# Shaping a nanobody against sesame RPP13-like protein 3

The target is disease resistance RPP13-like protein 3 from Sesamum, or possibly a single domain of it.

Target sequence: MGGIGKSTLPREVYNHVDVAARFECRAWAAVSREFNPKEIIKSLMLQLLDREEKREMLEIMEKSDLQNVKNMLHQQLQGKRYFIVLDDVWQEEAWESLTGAFPDEEAYIEM

The site is mostly helical. It combines hydrophobic side chains, notably methionines and an isoleucine, with glutamates, a lysine and several other polar residues.

Starting nanobody: QVQLVESGGALVQPGGSLRLSCAASGFTVSGRNARWYRQAPGKEREWVAGMYPKYRVNSYEDSVKGRFTISRDDARNTVYLQMNSLKPEDTAVYYCNVEYDRDYWGQGTQVTVSS

The two are predicted to dock like this:
């Protein structure tokens, strides 16, 4: 089970005012052994969107394949400084399935 | 006064093609979510295709994927549904939906696929 693999990044660091000041948006997703990339992206998107945007996003995501769902997250993060935590990622395959979902450069991604 | 008017519905043989148009007046379709729905007699209206510019996503219901294409012409302020390889089960009234300050709908255009 993944009980020993919880993130070592203290939640206090993630919530610290300096992180909030440096990054325009932040999100934290727990990754289970039954890795589901659409569910991971859904979890991240729910943290990045306001209430009305969430409703629209859920409608679109339900009707979209994984590549479209990855494009949705990519577009949401494009041009923003973002700080993403993917808690308890065990395998390279899990990360590889998310290829293309995260824009380069203006980002911090912790695993 | 916002209005959507669908056109292009017709009677066609199986395997044929049609292009439906959804012309908008009173607002611009550019950058707005647009969808096509259809309703066969005695059935509930079902979603067919959607265009979501914010995410650069076009999505399709499984039974039409690969056969139908949603598109937009900003100069004509019109949303399209290109329908290829039509089947009898595609027979329905097709409705255009566009989000502006609320959801707007056209009156529908009849597509009939029959030998």
């Amino acid at each position: 089970m993944g009980g020993i693999g919880k993130s070592t990044l203290p939640r206090e660091v993630y919530n610290h005012v300096d992180v909030a000041a440096r990054f325009e948006c932040r999100a934290w997703a727990a990754v289970s052994r039954e890795f589901n990339p659409k569910e991971i992206i859904k979890s991240l998107m729910l943290q990045l969107l306001d209430r009305e945007e969430k409703r629209e996003m859920l409608e679109i995501m339900e009707k979209s394949d994984l590549q479209n769902v990855k494009n949705m997250l990519h577009q949401q993060l494009q041009g923003k400084r973002y700080f993403i935590v993917l808690d308890d990622v065990w395998q390279e395959e899990a990360w590889e399935s998310l290829t293309g979902a995260f824009p380069d450069e203006e980002a911090y991604i912790e695993m | 006064q916002v209005q959507l008017v669908e056109s292009g519905g017709a009677l066609v043989q199986p395997g044929g093609s049609l292009r439906l148009s959804c012309a908008a007046s009173g607002f611009t379709v550019s950058g707005r979510n647009a969808r096509w729905y259809r309703q066969a007699p005695g059935k509930e209206r079902e979603w067919v295709a959607g265009m979501y510019p914010k995410y650069r996503v076009n999505s399709y219901e499984d039974s039409v994927k690969g056969r139908f294409t949603i598109s937009r012409d900003d100069a004509r302020n019109t949303v399209y549904l290109q329908m290829n390889s039509l089947k009898p089960e595609d027979t329905a009234v097709y409705y255009c939906n566009v989000e502006y300050d609320r959801d707007y709908w056209g009156q529908g255009t009849q597509v009939t696929v029959s030998s």

Numbering runs sequentially along each chain and follows no antibody scheme. Most of the starting contacts come from CDR2, with others from CDR1 and the framework. All structures and binding effects here are computed, not measured. Each candidate is built from the current lead and compared with it.

## 1. Y55Q

Binder Y55, in CDR2, rests against target M45, I60 and M72, and here becomes glutamine. The variant's predicted grip on the target is far looser than before. No reliable pose emerges, plausibly because a small polar amide cannot replace an aromatic ring on this hydrophobic patch.

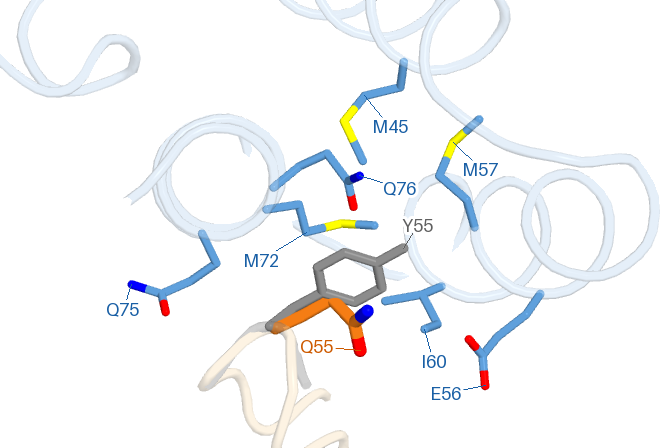
Y55Q overlaid on the earlier pose, with the old side chain gray, the new one orange, and target residues including M45, I60 and M72 blue. In every panel, a dashed line is a polar contact in that particular model; some don't hold up in repeat predictions, and the text doesn't count them.

## 2. R35M and Y52Q

Binder R35, in CDR1, forms a salt bridge with target E59, while binder Y52, in CDR2, leans on target I60. With methionine and glutamine in their places, the candidate is predicted to bind much less avidly than the current lead. Its placement is uncertain, and the cost could lie in the lost charge, the lost ring or both.

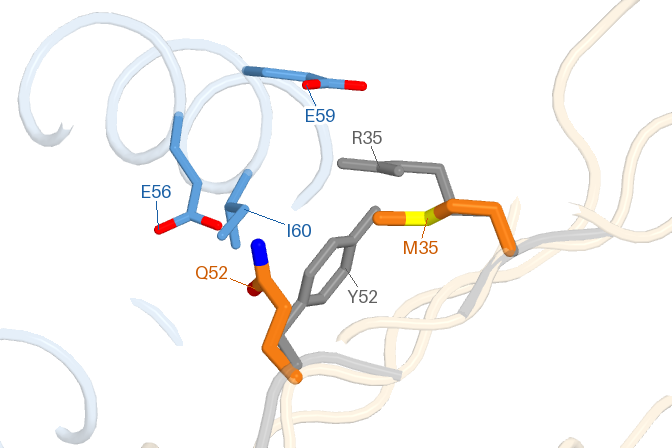
R35M and Y52Q overlaid on the earlier pose, near target E56, E59 and I60.

## 3. Y52W and K54S

This candidate enlarges the binder ring that touches target I60 and gives serine the place of binder K54, which pairs with target E53. The modelled grip loosens sharply. There is no dependable pose to inspect, but a poorly accommodated indole and a missing salt bridge are both possible causes.

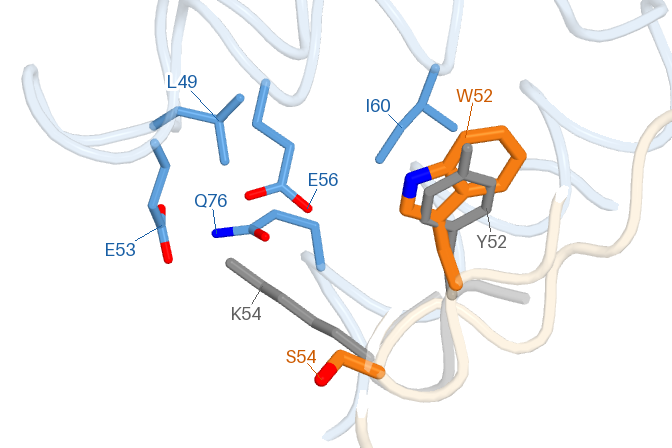
Y52W and K54S with target L49, E53, E56, I60 and Q76.

## 4. Y52H

Binder Y52 now changes alone, offering target I60 a smaller, more polar ring. The computed grip is much looser than before, and no convincing complex forms. Aromatic character by itself seems insufficient, so tyrosine's size or its hydroxyl may matter.

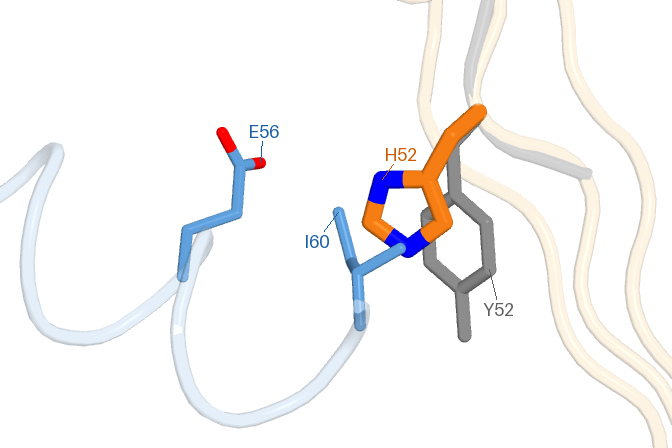
Y52H overlaid on the earlier pose, beside target E56 and I60.

## 5. N33F

Binder N33, in CDR1, hydrogen-bonds to target E56 and is replaced by phenylalanine. The variant is expected to bind about as well as the current lead, and is not carried forward.

The new ring lies against target E53. Binder Y52 gains packing and a hydrogen bond with target E56, and framework W47 reaches target I60. However, binder R35 loses its bridge to target E59, and binder Y55 leaves target M45 and I60. The gains and losses appear to cancel.

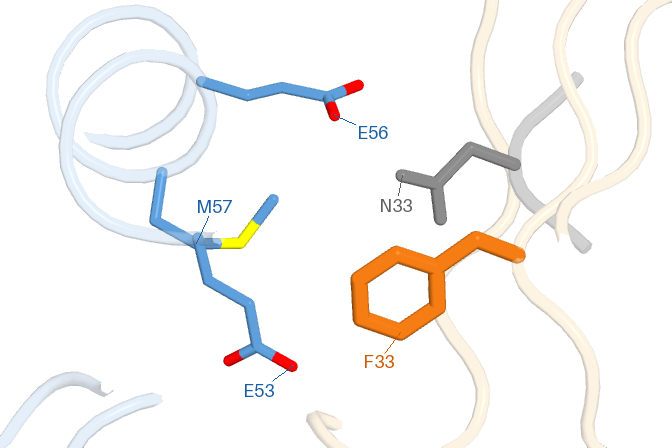
N33F with target E53, E56 and M57.

## 6. K54S and V57Q

Serine replaces binder K54, the partner of target E53, and glutamine replaces binder V57, which sits against target N68. The predicted grip loosens greatly, leaving no trustworthy pose. Both candidates containing K54S have fared badly, but each carries a second mutation, so the lysine's own contribution is unresolved.

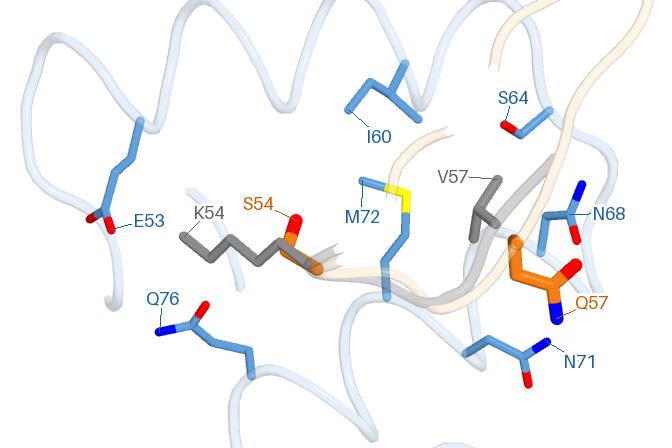
K54S and V57Q overlaid on the earlier pose, with target residues including E53, N68 and M72.

## 7. S59V

Binder S59, in CDR2, hydrogen-bonds to target S64, a loop residue, and here becomes valine. The variant's modelled grip is tighter than before, and it becomes the current lead.

The valine nestles against target I60 and K63. Binder Y52 adds a hydrogen bond to target E56 and packs against E56 and M57. This extra packing may outweigh what is lost: the links from binder N33, R35 and Y55 to target E56, E59 and I60, respectively.

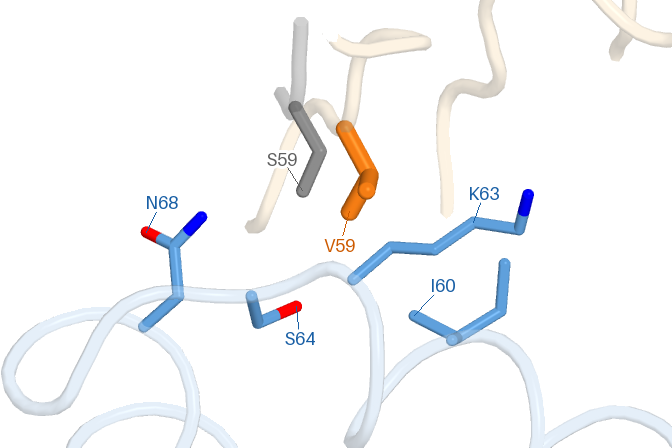
S59V with target I60, K63, S64 and N68.

## 8. R56T

In the current lead, binder R56 lies along target Q75 and hydrogen-bonds to it. The threonine variant is predicted to bind less avidly. The shorter side chain only grazes Q75, suggesting that reach matters here. Other contacts shift too: binder N33 replaces Y52 in hydrogen-bonding to target E56, and binder Y52 and Y55 both lose target M57.

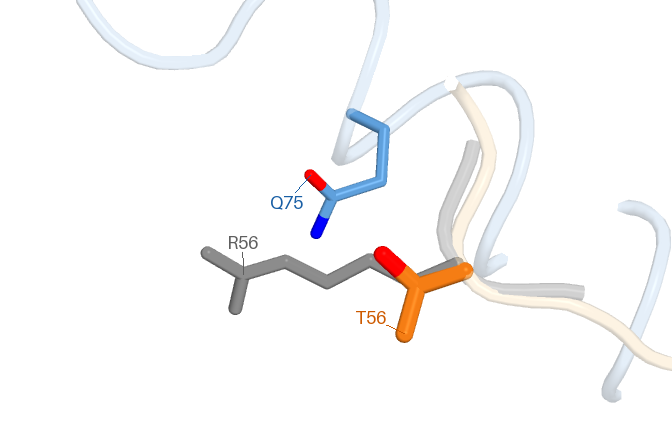
R56T beside target Q75.

## 9. Y55D

Binder Y55 now contacts target M45, M57, M72 and Q76, with hydrogen bonds to E53 and Q76. With aspartate there, the predicted grip neither tightens nor loosens, and the current lead stays.

The nanobody adopts a different pose, in which D55 touches target L46 and forms a salt bridge with the target's own K54. The result probably reflects an alternative way of docking, so it does not show that aspartate suits the methionine patch.

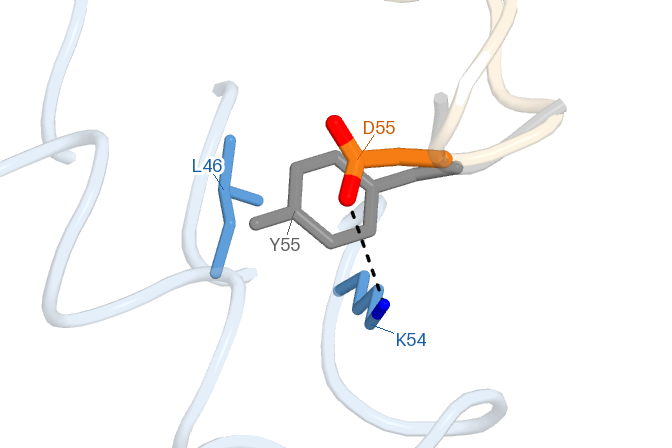
Y55D near target L46 and K54, with the old binder overlaid on the new pose.

## 10. R35G and Y52F

Binder R35 now pairs with target E56, while binder Y52 hydrogen-bonds to that glutamate and touches target E56, M57 and I60. With glycine and phenylalanine substituted, the expected grip is far looser than before. No pose is well defined. Removing two polar partners of E56 could explain this, as could glycine's flexibility, but the mutations cannot be judged separately.

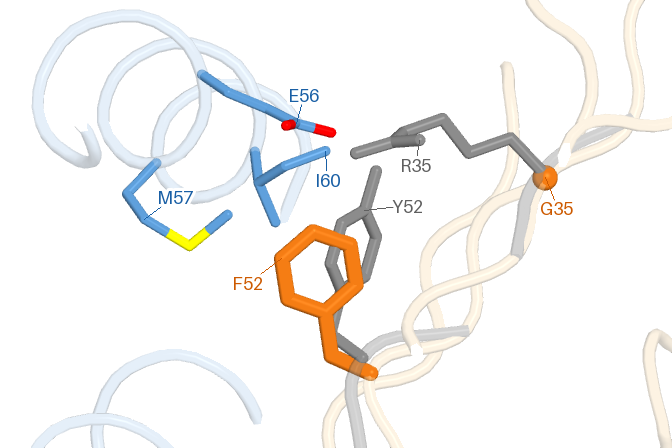
R35G and Y52F overlaid on the earlier pose, near target E56, M57 and I60.

## 11. K54N and Y55W

Asparagine replaces the binder lysine paired with target E53, and tryptophan replaces the tyrosine lying on target M45, M57, M72 and Q76. The candidate is expected to bind far less avidly than the current lead. It cannot be placed with confidence, so contacts do not reveal whether charge loss or added bulk is responsible.

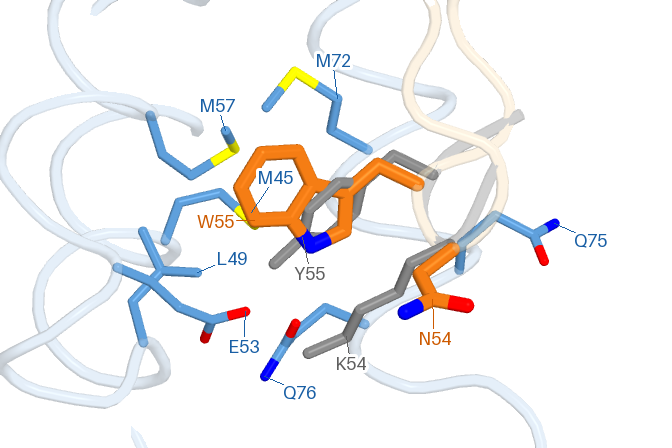
K54N and Y55W overlaid on the earlier pose, with target residues including M45, E53, M57 and M72.

## 12. V57I

Binder V57 touches target N68 and M72, and isoleucine extends it by one carbon. The computed grip tightens, so V57I joins S59V in the current lead.

The side chain keeps the same partners, while neighbouring binder N58 regains a backbone hydrogen bond to target N68. A slightly fuller hydrophobic side chain may seat this stretch of CDR2 better.

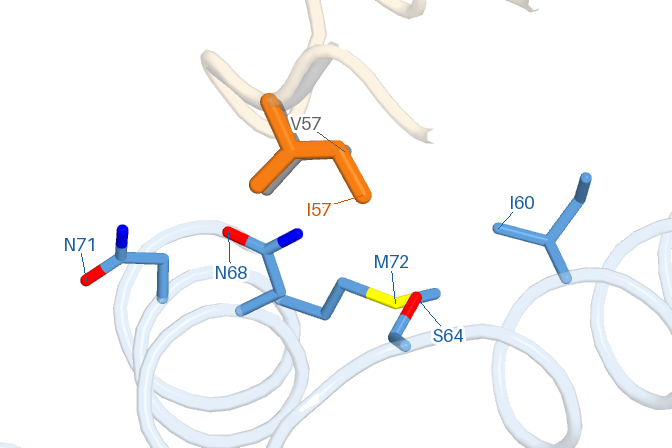
V57I with target I60, S64, N68, N71 and M72.

## 13. Y52N

Binder Y52, still hydrogen-bonded to target E56 and packed against E56, M57 and I60, becomes asparagine. The predicted grip is much looser than before, with no credible pose. As with histidine, a smaller polar residue probably cannot supply tyrosine's reach and packing surface.

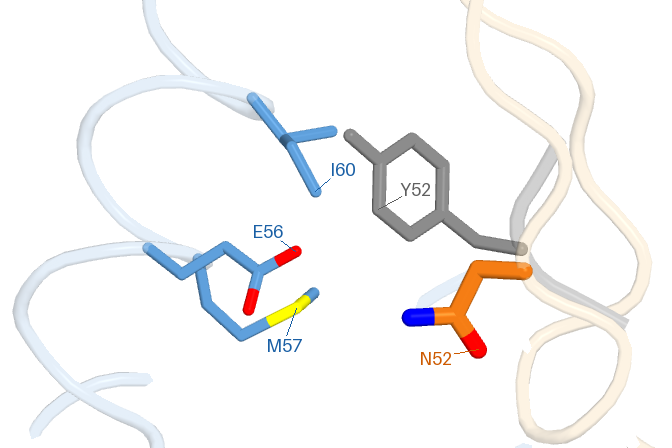
Y52N with target E56, M57 and I60.

## 14. Y55W

This time tryptophan is the only mutation, replacing a binder tyrosine that touches target M45, M57 and M72 and hydrogen-bonds to E53 and Q76. The variant is predicted to bind much less avidly than the current lead.

The indole finds target M45, L49, I60 and M72 but makes neither hydrogen bond. Among other shifts, binder R35 moves from target E56 to E59, and binder Y52 loses its hydrogen bond to target E56. Hydrophobic contact alone seems insufficient, and the larger ring may disturb the surrounding fit.

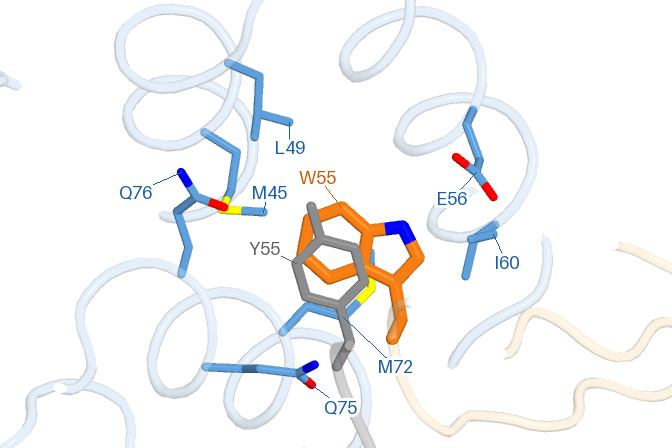
Y55W with target residues including M45, L49, I60 and M72.

## 15. R35E and V59S

Binder R35, paired with target E56, reverses its charge, while binder V59, against target I60 and K63, returns to serine. The modelled grip tightens, and this candidate becomes the current lead, retaining I57.

Binder E35 forms a salt bridge with target K63, and binder S59 hydrogen-bonds to target S64 and N68. Framework K65 gains a bridge to target D65, and binder N33 takes over from Y52 at target E56. Since valine earlier outperformed serine, the new charge pairing is a tempting explanation, but neither mutation is tested alone in this background.

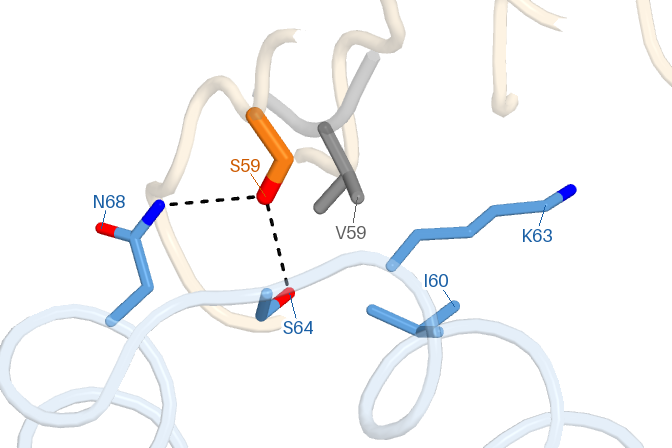
V59S with target I60, K63, S64 and N68.

## 16. S59M and E99P

Methionine replaces binder S59, which hydrogen-bonds to target S64 and N68. Proline replaces binder E99, a CDR3 residue close to the like charge of target E56. The predicted grip is looser than before, and neither mutation is kept.

The methionine spreads over target K63, S64 and N68, while the proline makes no lasting contact. Binder N58 loses its backbone bond to target N68, and binder K65 its bridge to target D65. These polar losses may outweigh any relief of repulsion, although proline could also alter CDR3.

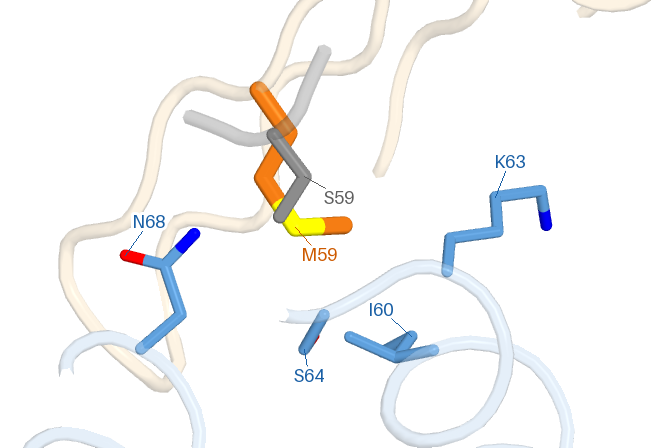
S59M with target I60, K63, S64 and N68.

## The resulting design

The best design is candidate 15, which differs from the start by R35E and V57I. It is predicted to bind far better than the starting nanobody, with a confidently modelled interface.

Final sequence: QVQLVESGGALVQPGGSLRLSCAASGFTVSGRNAEWYRQAPGKEREWVAGMYPKYRINSYEDSVKGRFTISRDDARNTVYLQMNSLKPEDTAVYYCNVEYDRDYWGQGTQVTVSS

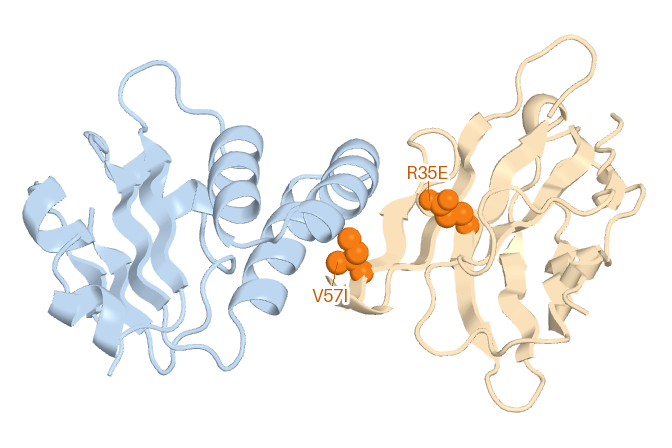
The final complex, with the target pale blue, the binder pale orange, and the R35E and V57I side chains as orange spheres.

## What this target wants from a binder

The predictions favor an interface carried by CDR2, with binder Y52 against target I60 and binder Y55 on target M45, I60 and M72. They prefer isoleucine to valine at binder position 57, against target N68, N71 and M72, and a long arginine to threonine at 56, reaching target Q75. Binder position 59 can work through either valine's packing or serine's hydrogen bonds, depending on its surroundings.

Around this core, the favored design matches charges: binder E35, K54, K65 and R102 pair with target K63, E53, D65 and E59, respectively. Binder N33 and the N58 backbone add hydrogen bonds to target E56 and N68.

The predictions argue against smaller polar residues at binder position 52 and against glutamine or tryptophan at 55, where aspartate breaks even only in another pose. Replacing binder K54, or putting phenylalanine or tryptophan at 52, also looks risky, though that evidence comes entirely from paired mutations.